# Changing an antibody's interface with a prophage tail protein

The surface this antibody covers on P2-like prophage tail protein X, from Oceanospirillales, combines helices and loops. Its helical part carries two adjacent aspartates near a patch of nonpolar side chains, while a loop contributes a proline, another aspartate and small polar residues. All structures and binding effects described here come from computation and still await testing in the laboratory.

Target sequence: MTTVVTSQQGDTVDLICHRYGGTSDDVIAVYALNSGLCILGPVLPLGTRVTLPDFSTTASEQTNDTMLQLWD

Starting antibody Fv: VH: EVQLVESGGGLVQPGGSLRLSCAASGYTFSVYYMNWVRQAPGKGLEWVGRIFPAASSTQYSGKFKGRFTISADTSKNTAYLQMNSLRAEDTAVYYCARLQFQRNGDSSVWGQGTLVTVSS VL: DIQMTQSPSSLSASVGDRVTITCRSSQSLLNDYGINFLEWYQQKPGKAPKLLIYKASNLQSGVPSRFSGSGSGTDFTLTISSLQPEDFATYYCFQYYSSPRTFGQGTKVEIK

Here is the predicted structure of the unmutated complex.
Amino acid sequence: MTTVVTSQQGDTVDLICHRYGGTSDDVIAVYALNSGLCILGPVLPLGTRVTLPDFSTTASEQTNDTMLQLWD
Amino acid sequence: EVQLVESGGGLVQPGGSLRLSCAASGYTFSVYYMNWVRQAPGKGLEWVGRIFPAASSTQYSGKFKGRFTISADTSKNTAYLQMNSLRAEDTAVYYCARLQFQRNGDSSVWGQGTLVTVSS
Amino acid sequence: DIQMTQSPSSLSASVGDRVTITCRSSQSLLNDYGINFLEWYQQKPGKAPKLLIYKASNLQSGVPSRFSGSGSGTDFTLTISSLQPEDFATYYCFQYYSSPRTFGQGTKVEIK
């Protein structure tokens, strides 16, 4: 199963990979999962929906756990 | 149920070639990395490489210096390990595995392995 | 490449003993979001490896609670709080922080 995330201002696919627990090795896999993404250029428009490969579940859980720890 | 079944192992002479197959079922094959891992008799686990089938994107351990090639056929839900210029130290059980699939407690999935013996 | 060094290479223990296995990576496995890209596997003779611990400290579903993982960055520990007969096996740490992915050399846990 894969996860869909939304790009932030100034995001590249590489930055999104690192944010969600991947590396630069995953960039080609992300482009394969998202037809037409490369046409948008290296810096993605704000709010671009990006489907991530199998590292994305870990990153989603990480983000939620980190926020809870900081506010408790 | 996710299942991985390796095949194609056997006895081969040094310098020979062999292609291993990993038949996958129970999930969308094209959008998850497939890994090859080997284990020489009495030795530890060694990562060989992986493929993202939808993109044919591969990464390898440098130890194999282009002798091994990983490929996939998404129409057959099958990954392959092509091994060329085989040496005695390539004798091992070869596993295919779906690693780093940890969504909500899902485990890694391994095949049962296929033995490759490189001997005169 | 990230080297993974386990200690000890083997150990003998009795049923009921507390067992501790360490794994050291040559580079930090901790990302900017607080996740360690480290797994622990158990392997019994003639069987494929079985995942025990993911993200250094998370117990995989179906794994007994006597197993635990700890550590961060470069130093990691697998602990078995009370060794059971079925726990005699070889244990491997595995990093998936970067390519190539690498295993530790393994720690064999034997009956005393």

Numbering is sequential along each chain, and antibody residues are marked VH or VL. Initially, VH Y33 and VH R50 engage target D26, VH F52 lies on the nonpolar patch, and the VL CDR-L1 loop reaches target H18 and R19.

## VL I35V

When VL I35V is modeled, the complex is about as stable as the starting one. The isoleucine in CDR-L1 rests against target Q62, whereas valine, one carbon shorter, only grazes target T57, T58 and A59. At target D25, a hydrogen bond from VL S99 replaces a salt bridge from VL R101. These differences appear to be minor or to cancel, and the starting design stays.

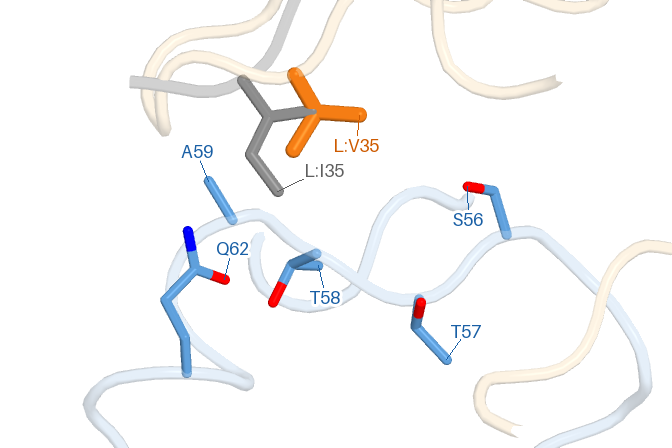
VL I35V beside target T57, T58, A59 and Q62, with the old side chain gray, the new one orange and target residues blue. These views use one predicted model apiece and draw its polar contacts as dashes; the discussion ignores those that don't recur across predictions.

## VH Y32S

The VH Y32S variant looks, in the prediction, like a better binder than the starting design. The CDR-H1 tyrosine lies against target M1 and D54 and hydrogen-bonds to the M1 backbone. Serine instead hydrogen-bonds to target D54, which also gains a salt bridge from VH R98 and contact with VH F101. Removing the bulky ring plausibly lets these residues gather around the aspartate. The change is carried forward.

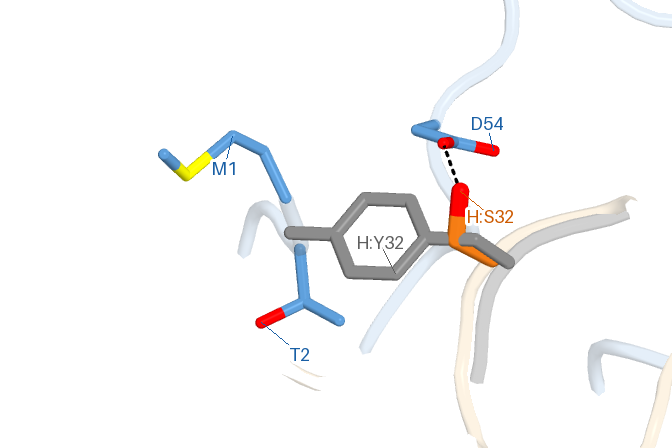
VH Y32S with target M1, T2 and D54.

## VH F52Q and VL N31T

For VH F52Q with VL N31T, the computed binding verdict is strongly unfavorable. Beforehand, VH F52 covers target A29, L33 and P53, while VL N31 just brushes target H18. The variant cannot be placed reliably on the target, so its contacts are unknown. A polar amide is probably a poor substitute for a ring on this nonpolar patch, although the VL change may contribute. Neither is kept.

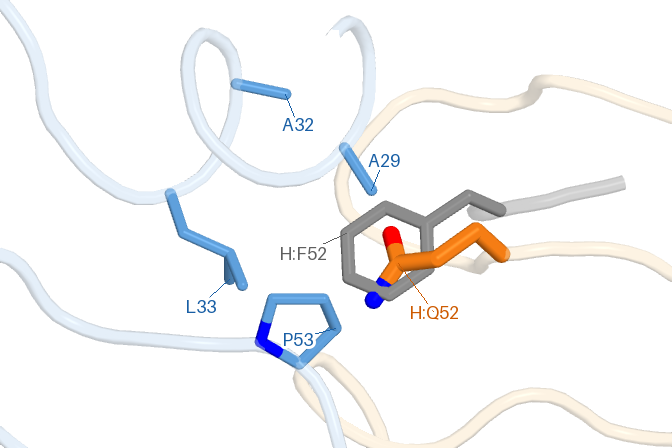
VH F52Q with target A29, A32, L33 and P53.

## VH R50L

In terms of predicted binding, VH R50L makes the antibody inferior to the best design so far. The CDR-H2 arginine forms a salt bridge with target D26, but the shorter, uncharged leucine finds no lasting contact. The bridge from VL R101 to target D25 also disappears. Taking positive partners away from this acidic pair is a likely cost, and arginine stays.

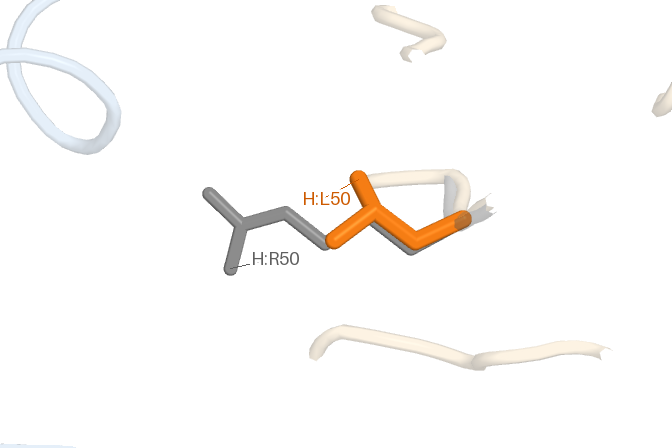
VH R50L, with the old binder laid onto the new pose and no target residue close enough to draw.

## VH Y33N and VH F52R

Introduced together, VH Y33N and VH F52R are a large setback for predicted binding. The tyrosine both leans on target D26 and hydrogen-bonds to it, and the phenylalanine covers target A29, L33 and P53. Without them, no dependable binding arrangement emerges. Asparagine has less reach than tyrosine, and arginine brings charge to a nonpolar surface, so either could be responsible. Both are dropped.

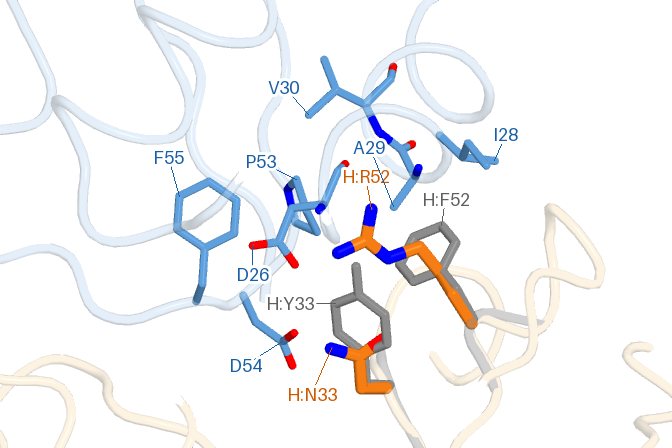
VH Y33N and VH F52R laid onto the earlier design's pose, with target residues including D26, A29 and P53.

## VH V31E

When VH V31E is modeled, the stability of the complex is essentially unaffected. Valine and glutamate both rest on target L33, perhaps because glutamate's carbon stem can stand in for the small nonpolar side chain. New contacts from VH Q100 to target F55 and from VL Y54 to target T57 bring no clear advantage, so valine remains.

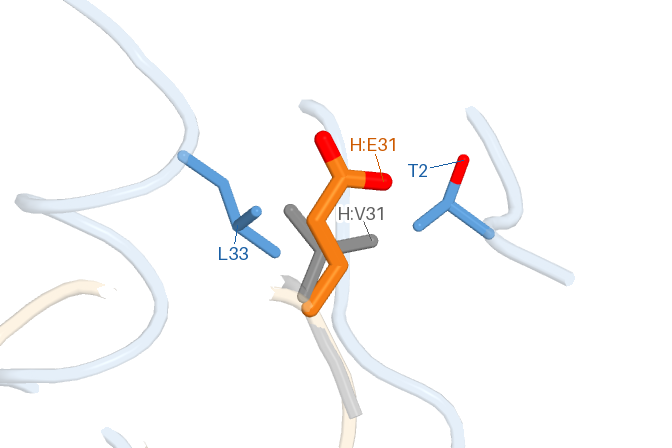
VH V31E with target T2 and L33.

## VH Y33E and VH A55G

The variant with VH Y33E and VH A55G looks like a far worse predicted binder than the best design so far, and its position on the target is uncertain. Glutamate replaces a hydrogen-bond partner of target D26 with a negative charge that could repel it. VH A55 only skims target I28 and A32, making its loss the less likely cause. Neither change is adopted.

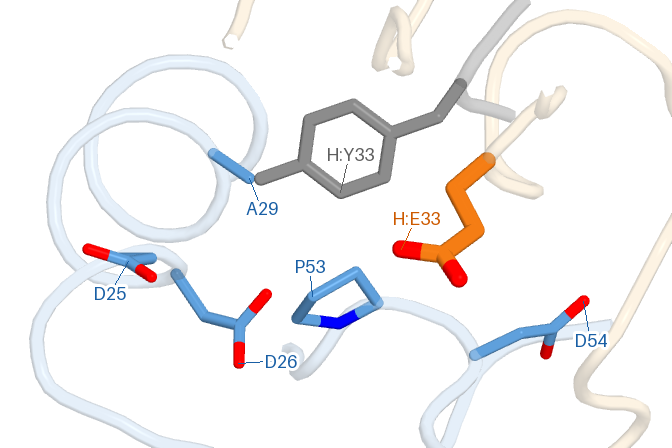
VH Y33E with target D25, D26, A29, P53 and D54.

## VL Y97L and VL S99A

For VL Y97L with VL S99A, both in CDR-L3, the predicted binding verdict is favorable. Leucine, like the tyrosine before it, hardly reaches target T23. Alanine gives up serine's hydrogen bonds to target D25, and VL R101 loses its salt bridge there. Meanwhile, VH Q59 gains a hydrogen bond to target D25, and VH Y33 settles against target P53.

The interface may be reseating itself, but the local contacts do not explain the gain, and neither change can be credited alone. Both are carried forward.

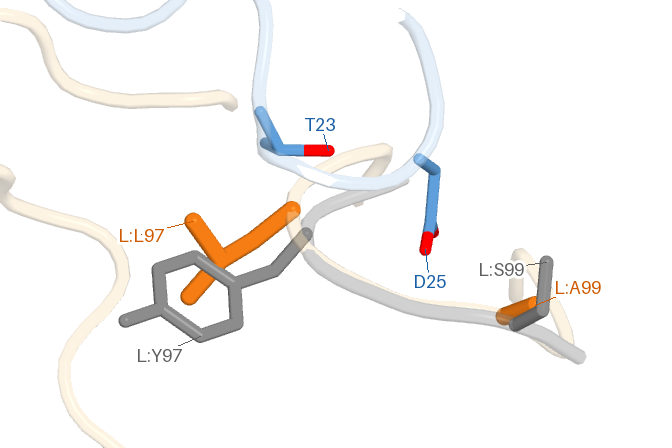
VL Y97L and VL S99A with target T23 and D25.

## VH F101L and VH Q102T

In terms of binding, VH F101L with VH Q102T is expected to leave the antibody on par with the best design so far. In CDR-H3, leucine keeps only a trace of phenylalanine's contact with target D54. Threonine brushes target F55, S56 and T57, much as glutamine brushes T57. These positions seem to tolerate smaller side chains, but the pair is not retained.

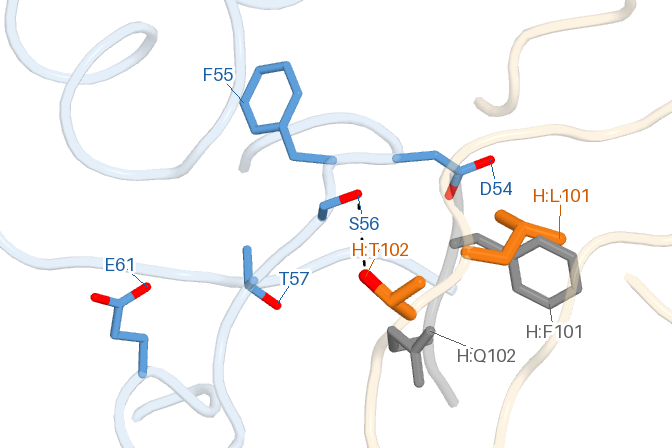
VH F101L and VH Q102T with target D54, F55, S56 and T57.

## VH F52Y and VH L99D

Introduced into this antibody, VH F52Y and VH L99D are a major setback for computed binding. Tyrosine preserves the ring's contacts with target A29, L33 and P53, and neither residue at VH position 99 holds a target contact. However, VH Y33 loses target P53, and VH R98 loses its salt bridge to target D54.

The new aspartate might disturb CDR-H3 from within, or the added hydroxyl might fit poorly on the nonpolar patch. The pair cannot separate these explanations and is discarded.

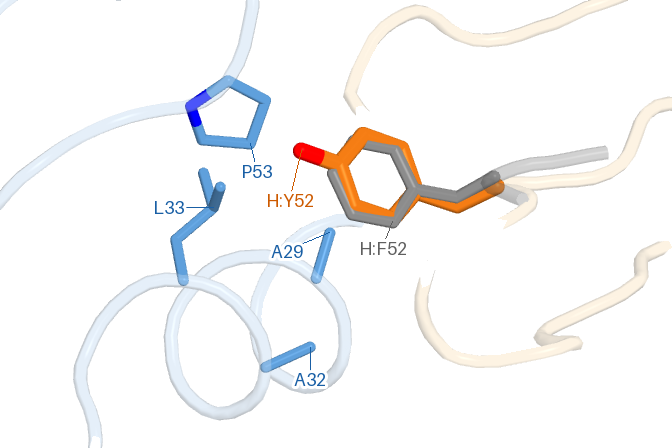
VH F52Y with target A29, A32, L33 and P53.

## VL Y33F

When VL Y33F is modeled, the complex is stabilized. The CDR-L1 tyrosine lies against target H18 and R19, and phenylalanine keeps both contacts while adding target L15. The side chains differ only by a hydroxyl, whose removal probably lets the ring sit more comfortably beside the nonpolar leucine. This becomes the best design so far.

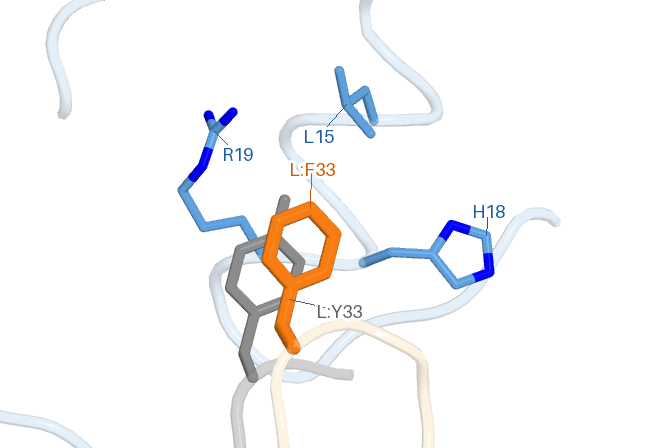
VL Y33F with target L15, H18 and R19.

## VH A54L and VH Q102H

The variant with VH A54L and VH Q102H looks like a better predicted binder than the best design so far. Alanine makes no consistent target contact, whereas leucine reaches target A32 and L33, extending the nonpolar coverage beside VH F52. Histidine rests on target S56 in place of glutamine's contact with T57. The extra hydrophobic contact is an appealing explanation, though histidine may share the credit. Both are kept.

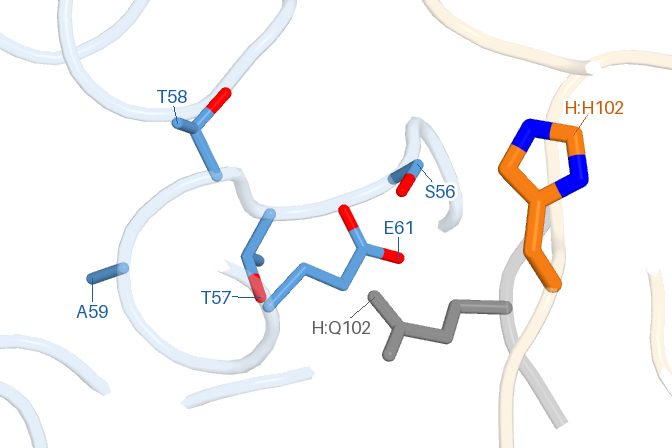
VH Q102H with target S56, T57, T58, A59 and E61.

## VH Y33R and VL F37W

For VH Y33R with VL F37W, the modeled binding verdict is strongly unfavorable. The tyrosine spans target D26 and P53, and the phenylalanine lies along target G21, G22 and T23. No trustworthy placement emerges for the variant. Arginine could complement the aspartate's charge but lacks the ring, while tryptophan may be too large so near the target backbone. Both are rejected.

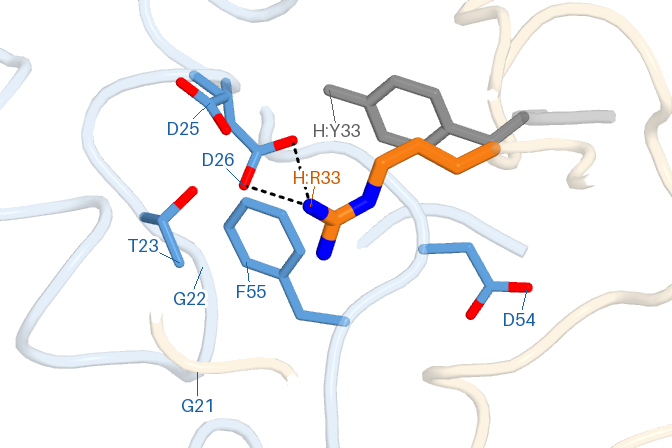
VH Y33R with target residues including G21, G22, T23, D25 and D26.

## VH Y33I

In terms of predicted binding, VH Y33I makes the antibody far inferior to the best design so far. Isoleucine scarcely reaches target D26, losing tyrosine's hydrogen bond there and its contact with target P53. VH L54 also loses target L33. A new hydrogen bond from VH R50 to the target D25 backbone and a salt bridge from VL R101 to D25 do not compensate. This single change suggests that hydrophobicity alone cannot replace tyrosine, which stays.

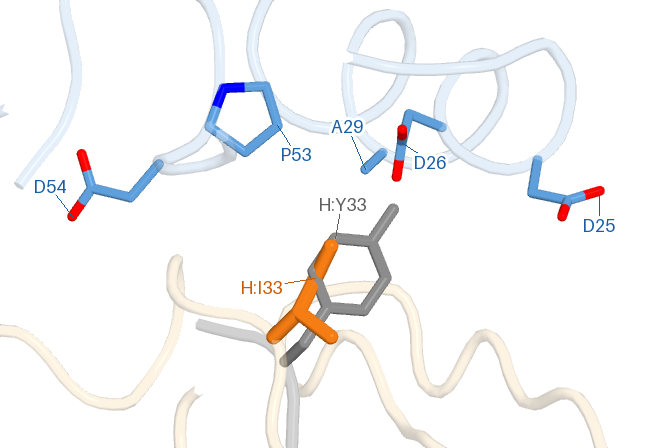
VH Y33I with target D25, D26, A29, P53 and D54.

## VH H102E and VL F33Y

Introduced together, VH H102E and VL F33Y are a setback for predicted binding. Glutamate only grazes target M1 and S56, where histidine sits against S56. Restoring the VL tyrosine keeps target H18 and R19 but forfeits L15. That agrees with the earlier preference for phenylalanine, although glutamate's share is unknown. Neither change is kept.

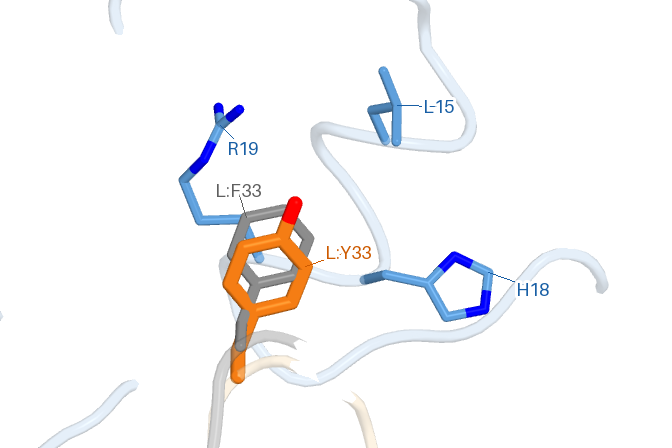
VL F33Y with target L15, H18 and R19.

## VL F33M and VL Y54F

When VL F33M and VL Y54F are modeled, the complex is greatly destabilized. Methionine retains target R19 but loses L15 and H18. In the framework, VL Y54F removes faint contacts with target S56 and E61, while elsewhere VH F101 picks up target M1. A flexible chain probably covers the helix less well than a flat ring, but the framework change may also matter. The pair is dropped.

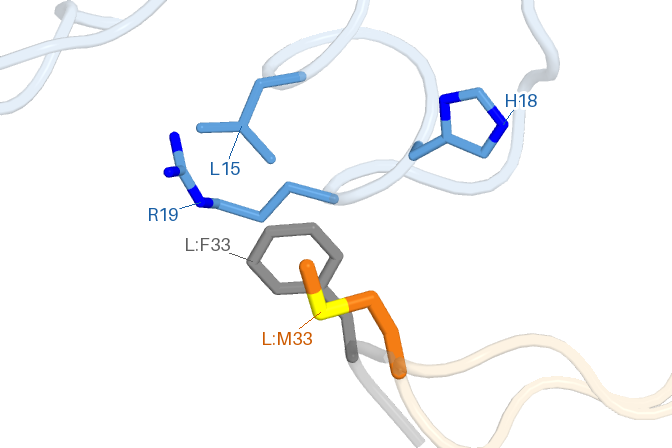
VL F33M with target L15, H18 and R19.

## VH L54G

The VH L54G variant looks, by computation, like a worse binder than the best design so far. Leucine lies against target A32 and L33, whereas glycine has no side chain and makes no stable contact. Made alone, this change supports the inference that leucine's nonpolar coverage is useful. Leucine is retained.

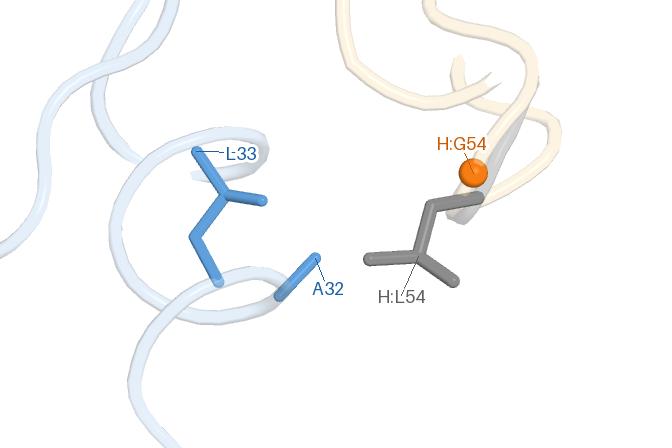
VH L54G with target A32 and L33.

## VH A55G

For VH A55G, the predicted binding verdict is neutral. Alanine's slight contacts with target I28 and A32 vanish, and VH Y33 gains contact with target A29. Glycine's tolerance here points to VH Y33E as the main problem in their earlier pairing. With no clear gain, alanine stays.

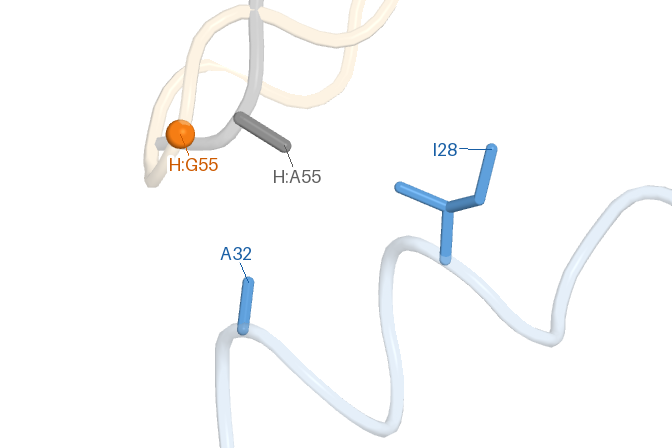
VH A55G with target I28 and A32.

## The final design

The best design overall carries VH Y32S, A54L and Q102H together with VL Y33F, Y97L and S99A. It is predicted to bind far better than the starting antibody, and its interface is modeled with confidence.

Final sequence: VH: EVQLVESGGGLVQPGGSLRLSCAASGYTFSVSYMNWVRQAPGKGLEWVGRIFPLASSTQYSGKFKGRFTISADTSKNTAYLQMNSLRAEDTAVYYCARLQFHRNGDSSVWGQGTLVTVSS VL: DIQMTQSPSSLSASVGDRVTITCRSSQSLLNDFGINFLEWYQQKPGKAPKLLIYKASNLQSGVPSRFSGSGSGTDFTLTISSLQPEDFATYYCFQYLSAPRTFGQGTKVEIK

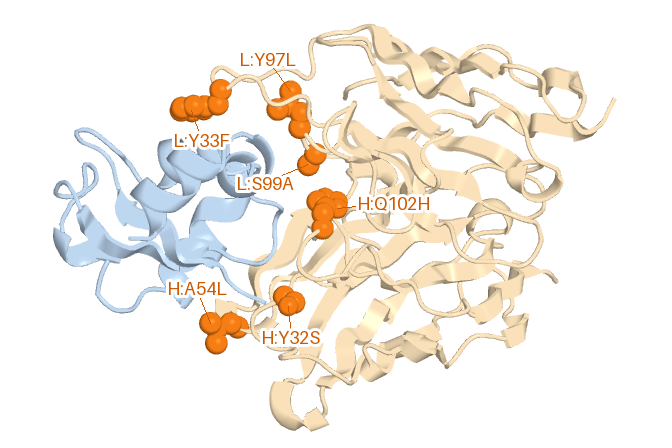
The whole final complex, with the target pale blue, the binder pale orange and side chains that differ from the start as orange spheres.

## What this target wants from a binder

The predictions favor well-placed polar partners for the target's aspartates. Target D26 is best served by tyrosine at VH 33, offering a ring and a hydrogen bond, and by positively charged arginine at VH 50. Target D54 suits a small hydrogen-bonding serine at VH 32 alongside the salt bridge from VH R98. Target D25 seems less particular: VH Q59 hydrogen-bonds to it, and a salt bridge from VL R101 appears dispensable.

They also favor fitted nonpolar coverage. Phenylalanine at VH 52 and leucine at VH 54 together cover target A29, A32, L33 and P53. Phenylalanine at VL 33 spans target L15, H18 and R19, and another at VL 37 lies along target G21 to T23. VH 31, VH 55 and VL 35 tolerate the substitutions tried.

The clearest things to avoid, according to the predictions, are aliphatic replacements for VH Y33 or VH R50, removal of the VH L54 side chain, and a hydroxyl on the VL 33 ring. Paired changes also caution against polar or charged residues at VH 52, aspartate at VH 99, methionine at VL 33 and tryptophan at VL 37, although their individual costs remain unresolved.